Student: The target is a DUF2147 domain-containing protein from Hyphomicrobiales: MHRLAIFAVIAAFIMQATPSWAAGRDPWVGEYGINCPKAQCRIEITHTRGKNYHLRFVAADRMNAAKVLCKADIPMVRGRLEFTPSEQYDDGLSGSYKSDPLVWAIRTVVDGSIQFFVNNTKCGRFNMMGEYAPIGD

The starting design is a 90-residue minibinder: MSRRERRERLRREVKRILEKDREWFEEIAKDKDGKKLYEALQKTAETGDAEDLENFGEAALNYYKKHGSKPAFMLLALFPLLIVKAASGA

Backbone model:
């Protein structure tokens, strides 16, 4: 009896401990591009831990993607975004960056594009705000 | 998309939000700084002008600096959301 209870607990434990590779893909994680004046611009979203993500903006030379003109690294938290009591998004990213107490992103279900919102802070001369389309699909 | 289409979408979206959340905005407007942002948003609903929307954004920032509350934080996020909704219709 004690051995059967132990096996059931161990089996339930194993069944609950799903490997990250079997849990499916994270819809936020990836690379996204935007048309930038005189450059090629992208954001790279990675998952760090739990609800914590990282957003990296990169502006690179239009003809040489290895020539980085500016980058910004922004820790983000995944969660519900509330704009008014009636205007809410269940799943978004939010953070802060330099002179902006709030930067945030929402994901378009239809095509997986990312709307990134930054009010005041630029990366060098580059406005980071805009709609970024998935790269590499 | 034309400037006229963007203006019309902005008017429509702001009007919808003001109607749906009227009591919430009226509570915010009991404060002097909250009243300024409410009036700027109401003007935006009438005109759809980028200047009126910018006045809302400035007033929302001032309200946030004074209160630092959850509603103030939400209003900071509402400003750029309206820019996008006007531009994309999303």
């Amino acid at each position: 009896m004690h051995r059967l209870a132990i096996f059931a607990v161990i089996a339930a434990f194993i069944m609950q401990a799903t490997p990250s590779w079997a849990a499916g893909r994270d819809p936020w994680v990836g690379e996204y591009g935007i048309n930038c004046p005189k450059a090629q611009c992208r954001i790279e979203i990675t998952h760090t831990r739990g609800k914590n993500y990282h957003l990296r903006f990169v502006a690179a030379d239009r003809m040489n993607a290895a020539k980085v003109l500016c980058k910004a690294d922004i820790p983000m938290v995944r969660g519900r975004l509330e704009f008014t009591p009636s205007e809410q998004y269940d799943d978004g990213l939010s953070g802060s960056y330099k002179s902006d107490p709030l930067v945030w992103a929402i994901r378009t279900v239809v095509d997986g594009s990312i709307q990134f919102f930054v009010n005041n802070t630029k990366c060098g001369r580059f406005n980071m705000m805009g709609e970024y389309a998935p790269i590499g699909d | 998309m034309s400037r006229r289409e963007r203006r019309e979408r902005l008017r429509r979206e702001v009007k919808r939000i003001l109607e749906k959340d009227r009591e919430w905005f009226e509570e915010i407007a009991k404060d002097k700084d909250g009243k300024k942002l409410y009036e700027a948003l109401q003007k935006t609903a009438e005109t759809g002008d980028a200047e009126d929307l910018e006045n809302f954004g400035e007033a929302a920032l001032n309200y946030y600096k004074k209160h630092g509350s959850k509603p103030a934080f939400m209003l900071l996020a509402l400003f750029p959301l309206l820019i996008v909704k006007a531009a994309s219709g999303a």

How does it sit?

Tutor: All structures and outcomes here are computed predictions, untested by experiment. The binder's helix 4 lies across the target's strands, covering Phe83, Trp104 and Phe117. Helix 1 meets the target's stretch from Thr84 to Glu87, and helix 3 reaches target Pro101.

Student: In helix 4, Leu76 touches target Pro101, and Val84 touches target Gln115 and Phe117. How does swapping leucine 76 to tyrosine and valine 84 to phenylalanine alter the interaction?

Tutor: The predicted interaction is enhanced, and both swaps carry forward. Tyr76 hydrogen-bonds to target Asp100 and Asn119 and also reaches Leu102, while Phe84 keeps valine's partners. Larger rings may cover the surface better, but neither swap can be credited alone.

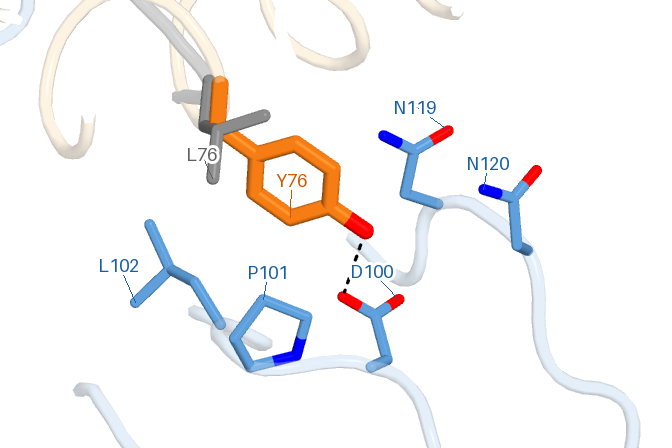
Leucine 76 (gray) to tyrosine (orange), with target residues including Asp100, Pro101 and Asn119 in blue. Here and below, any dashes link polar atoms that lie close in one sampled model; the discussion ignores those that don't recur across predictions.

Student: Asp21, in helix 1, hydrogen-bonds to target Thr84 and Ser86. In which direction does aspartate 21 to glycine, with phenylalanine 84 to methionine, push binding?

Tutor: Downward from the best design so far, as modelled. Met84 adds target Met129 and Gly130, but Gly21 only grazes target Pro85. The lost hydrogen bonds may be responsible, though the swaps aren't separated.

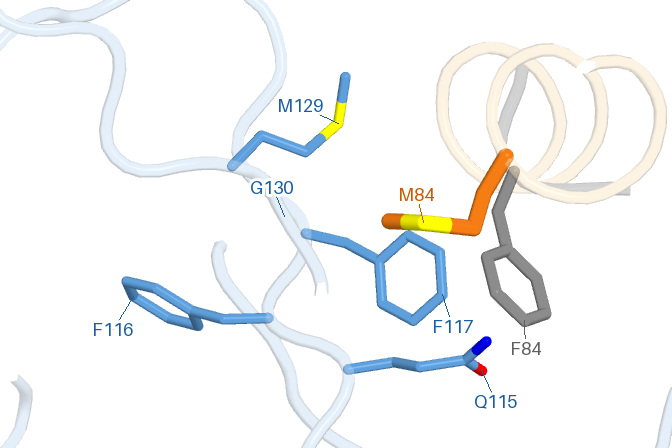
Phenylalanine 84 to methionine, beside target Gln115, Phe117 and Met129.

Student: Leu61, in helix 3, has no steady partner. Is aspartate 21 to glutamate, with leucine 61 to phenylalanine, likely to gain or lose affinity?

Tutor: Likely neither; predicted affinity holds, and neither swap is kept. Glu21 preserves the bonds to target Thr84 and Ser86, suggesting either carboxylate serves. Phe61 reaches target Pro101 without evident benefit.

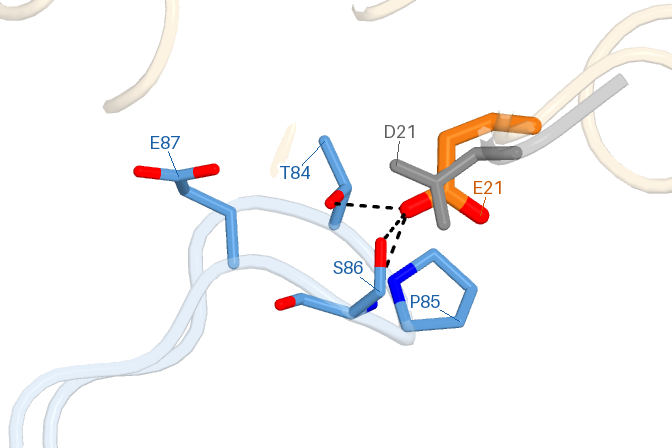
Aspartate 21 to glutamate, beside target Thr84, Pro85 and Ser86.

Student: Phe73, in helix 4, rests against target Leu102. Is phenylalanine 73 to arginine deleterious?

Tutor: No, it is predicted to be advantageous, and it joins the best design so far. Arg73 still touches Leu102 and hydrogen-bonds to target Ser94. A greasy stem with a polar tip plausibly suits this mixed surface.

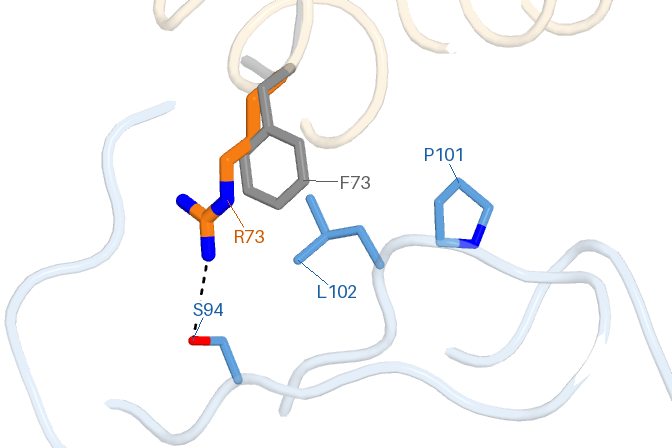
Phenylalanine 73 to arginine, beside target Ser94 and Leu102.

Student: Binder Asp21 also bonds to the backbone of target Ser86. Is aspartate 21 to leucine a gain, a loss or neutral?

Tutor: A large predicted loss. The binder can't be placed reliably, so its new contacts are unknown. Leucine resembles aspartate in size, but its side chain cannot accept hydrogen bonds, which probably matters here.

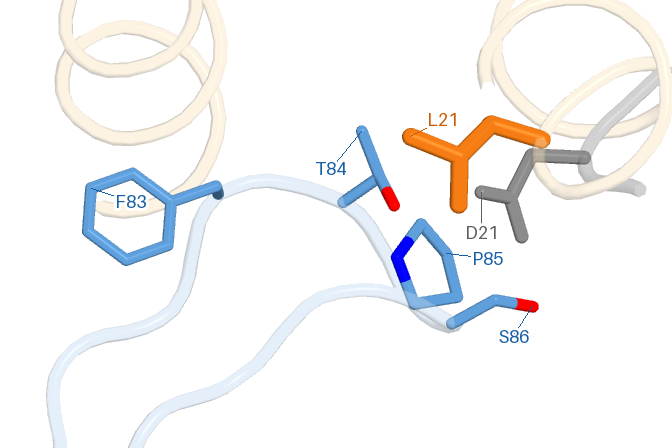
Aspartate 21 to leucine, laid onto the earlier design's pose beside target Thr84, Pro85 and Ser86.

Student: Trp24, in helix 1, covers target Thr84 and Pro85, while binder Phe84 meets target Gln115 and Phe117. How's binding affected by tryptophan 24 to threonine with phenylalanine 84 to aspartate?

Tutor: Very negatively, in the prediction. Thr24 retains only Pro85, and Asp84 only Phe117. Removing large rings and setting a charge against an aromatic surface could both contribute.

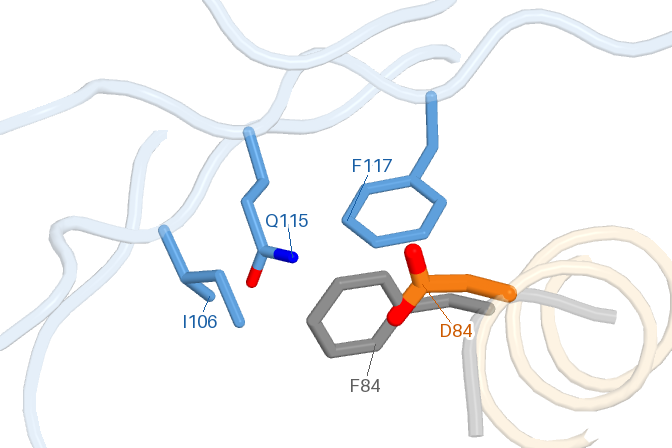
Phenylalanine 84 to aspartate, beside target Ile106, Gln115 and Phe117.

Student: How does tryptophan 24 to tyrosine, over that same target Thr84 and Pro85, alter the interaction?

Tutor: It leaves the modelled interaction about as strong, and isn't kept. Tyr24 touches both residues, so another aromatic ring seems sufficient, even though binder Arg73 loses its bond to target Ser94.

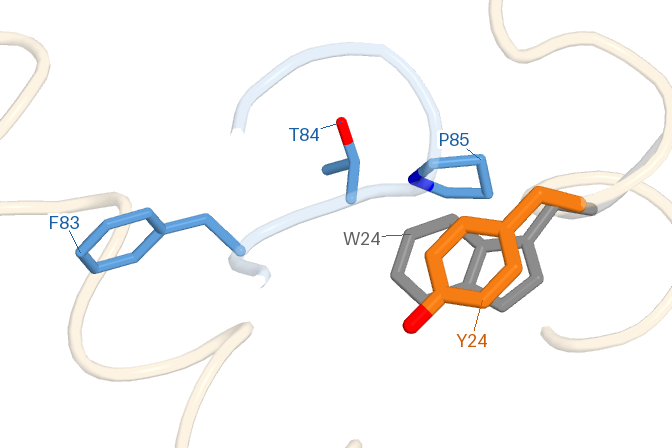
Tryptophan 24 to tyrosine, beside target Phe83, Thr84 and Pro85.

Student: Arg16, in helix 1, forms a salt bridge with target Glu87, and Tyr76 lies along the target loop from Asp100 to Leu102. Which way do arginine 16 to asparagine and tyrosine 76 to asparagine push binding?

Tutor: Downward, by prediction. Neither asparagine holds a steady contact, and binder Arg73 loses target Ser94 and Leu102. Both replacements may be too short to reach, but this design can't apportion the cost.

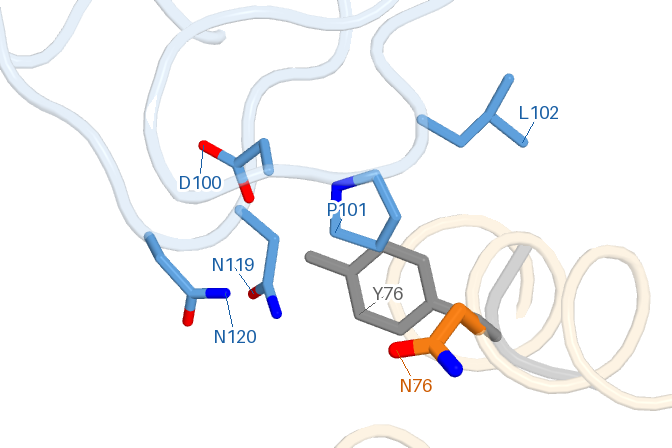
Tyrosine 76 to asparagine, beside target Asp100, Pro101 and Leu102.

Student: Binder Arg73 meets target Ser94 and Leu102, and binder Phe84 meets target Gln115 and Phe117. Is arginine 73 to tyrosine, with phenylalanine 84 to valine, likely to gain or lose affinity?

Tutor: It is expected to lose affinity. Tyr73 keeps Leu102 without bonding to Ser94, and Val84 offers the same partners a smaller side chain. Either could contribute, as both roughly reverse earlier swaps.

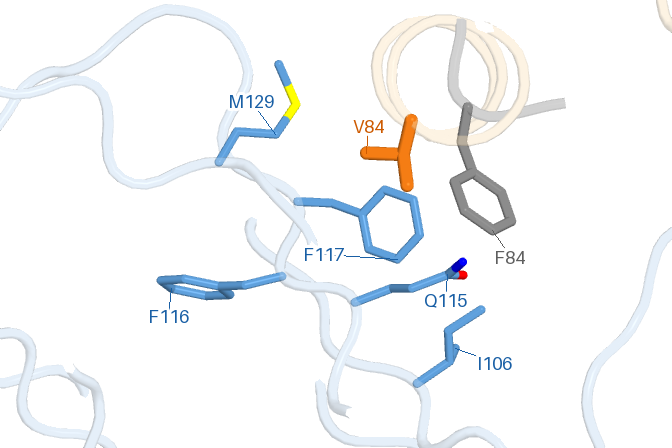
Phenylalanine 84 to valine, beside target Gln115 and Phe117.

Student: Phe79, in helix 4, leans on target Asn119. Is phenylalanine 79 to leucine deleterious?

Tutor: Yes, deleterious to predicted binding. Leu79 scarcely reaches Asn119, and neighbouring contacts shift. The flat ring probably lies against that amide better than a shorter, branched side chain can.

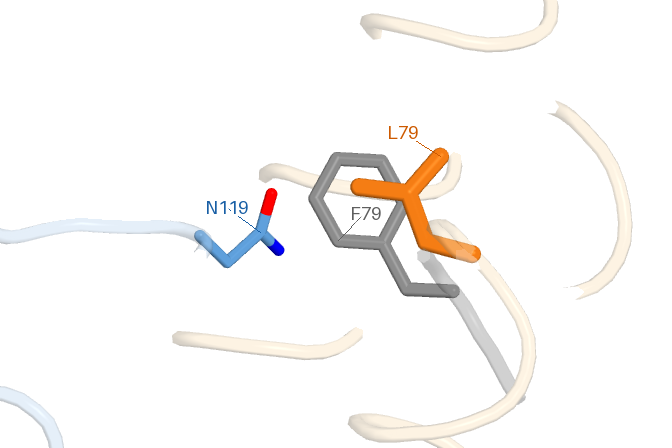
Phenylalanine 79 to leucine, beside target Asn119.

Student: Pro80, in helix 4, sits against target Trp104 and Phe117. Is proline 80 to tyrosine a gain, a loss or neutral?

Tutor: A computed loss. Tyr80 keeps both partners and bonds to the backbone of target Asn119, but binder Phe79 loses its contact there. The bulky ring may crowd its neighbours, outweighing the new bond.

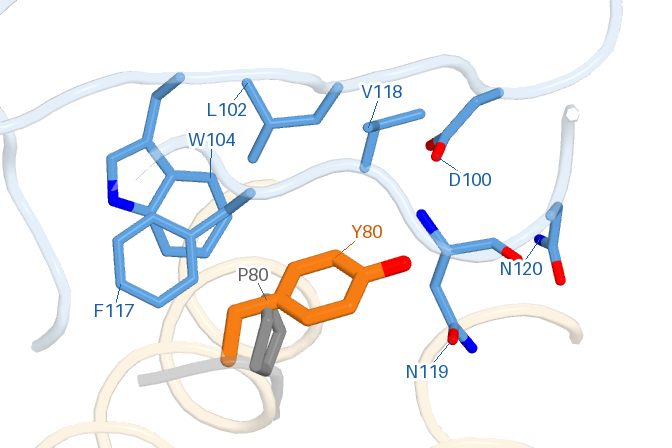
Proline 80 to tyrosine, beside target Trp104, Phe117 and Asn119.

Student: Tyr64, in helix 3, touches target Pro101. How's binding affected by tyrosine 64 to phenylalanine?

Tutor: It isn't, really, in the prediction, so tyrosine stays. Phe64 makes the same contact, suggesting the hydroxyl adds little against proline's nonpolar ring.

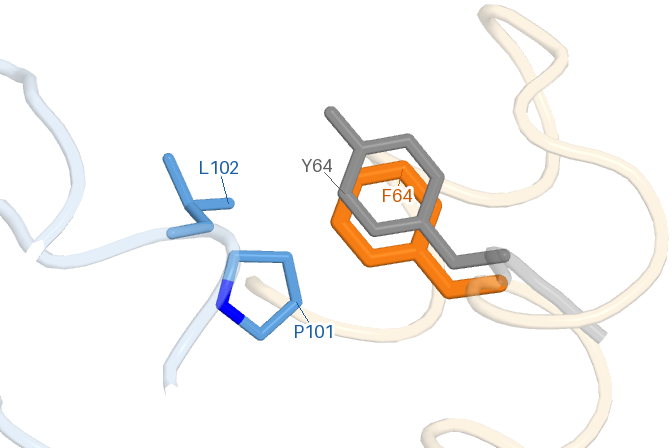
Tyrosine 64 to phenylalanine, beside target Pro101 and Leu102.

Student: In the best design so far, Leu61 also touches target Pro101. How does leucine 61 to alanine alter the interaction?

Tutor: Its predicted strength is essentially unaltered, and leucine stays. Ala61 loses that contact, while helix 4 picks up others with target Tyr89, Ile106 and Asn119. Position 61 appears peripheral.

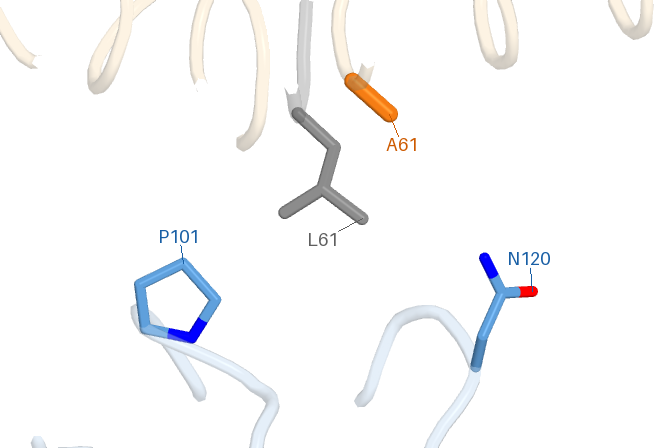
Leucine 61 to alanine, beside target Pro101 and Asn120.

Student: Back at binder Pro80, against target Trp104 and Phe117, in which direction does proline 80 to glycine push binding?

Tutor: Sharply upward, as modelled, making this the best design so far. Gly80 itself only brushes those rings, but the backbone of binder Ala77 now hydrogen-bonds to target Trp104. Binder Tyr76 reaches target Phe117, and binder Leu78 meets target Phe83. Removing proline's rigid ring probably lets the helix settle closer.

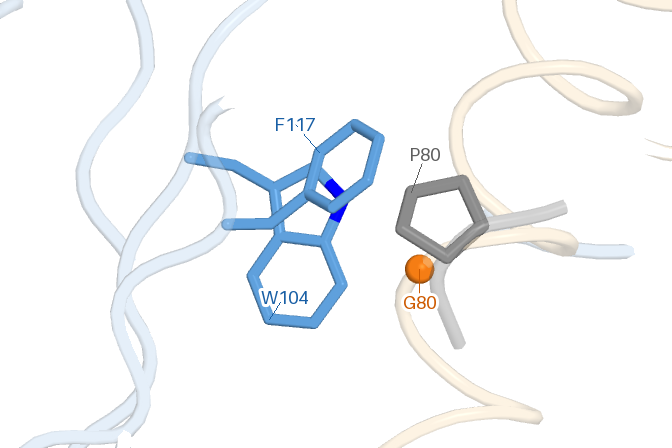
Proline 80 to glycine, beside target Trp104 and Phe117.

Student: Binder Arg16 still pairs with target Glu87. Is arginine 16 to isoleucine likely to gain or lose affinity?

Tutor: Likely neither; computed affinity holds, and arginine stays. Ile16 has no lasting target contact, so the salt bridge seems dispensable, perhaps because water competes for those charges.

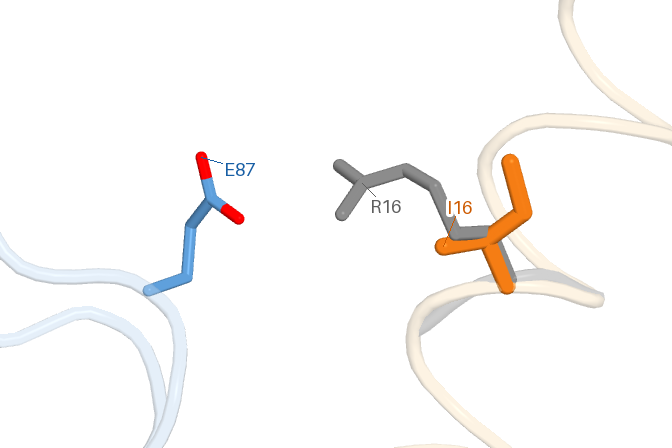
Arginine 16 to isoleucine, beside target Glu87.

Student: Binder Phe84 now nestles among target Trp104, Gln115, Phe116, Phe117 and Gly130. Is phenylalanine 84 to leucine deleterious?

Tutor: No, it is predicted to be neutral, and isn't kept. Leu84 covers much the same patch, trading target Phe116 for Met129. Hydrophobic bulk apparently matters more here than aromaticity.

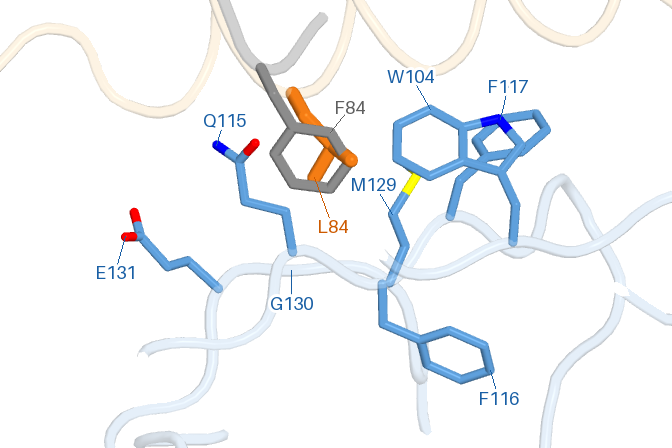
Phenylalanine 84 to leucine, beside target Trp104, Gln115, Phe117 and Met129.

Student: Binder Asp21 retains its bonds to target Thr84 and Ser86. Is aspartate 21 to methionine a gain, a loss or neutral?

Tutor: A large predicted loss. Met21 touches target Thr84, Pro85 and Ser86 without hydrogen bonding, and binder Ala77 loses its bond to target Trp104. Filling this space apparently can't replace satisfying its polar groups.

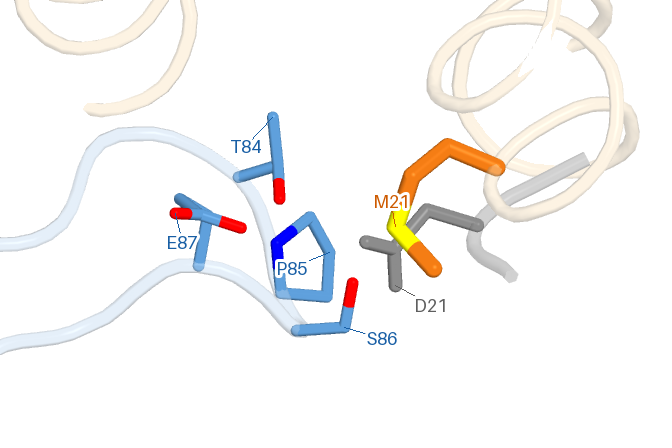
Aspartate 21 to methionine, beside target Thr84, Pro85 and Ser86.

Student: Which design comes out best overall?

Tutor: The one combining leucine 76 to tyrosine, valine 84 to phenylalanine, phenylalanine 73 to arginine and proline 80 to glycine. It is predicted to bind far better than the start, with a confidently modelled interface.

Its sequence is: MSRRERRERLRREVKRILEKDREWFEEIAKDKDGKKLYEALQKTAETGDAEDLENFGEAALNYYKKHGSKPARMLYALFGLLIFKAASGA

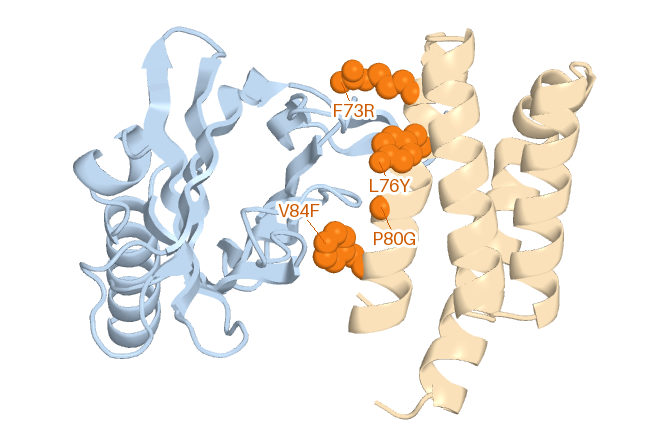
The final complex, with the target pale blue, the binder pale orange and side chains that differ from the start as orange spheres.

Student: So what does this target want from a binder?

Tutor: In helix 1, the predictions favor a carboxylate at position 21 for target Thr84 and Ser86, with an aromatic ring at 24 over target Pro85. In helix 4, they favor glycine at 80 facing target Trp104 and Phe117, phenylalanine at 79 by target Asn119, and a large hydrophobic residue, phenylalanine or leucine, at 84.

They also favor arginine at 73, though its bond to target Ser94 can vanish without evident cost. Tyrosine at 76 looks useful along the target's Pro101 loop, but is never swapped alone. Binder positions 16, 61 and 64 appear tolerant.

The predictions disfavor greasy replacements at 21 most clearly, along with bulk at 80 and leucine at 79. Less certainly, because the swaps come paired, they argue against short polar residues at 24 and 76 and a charge at 84.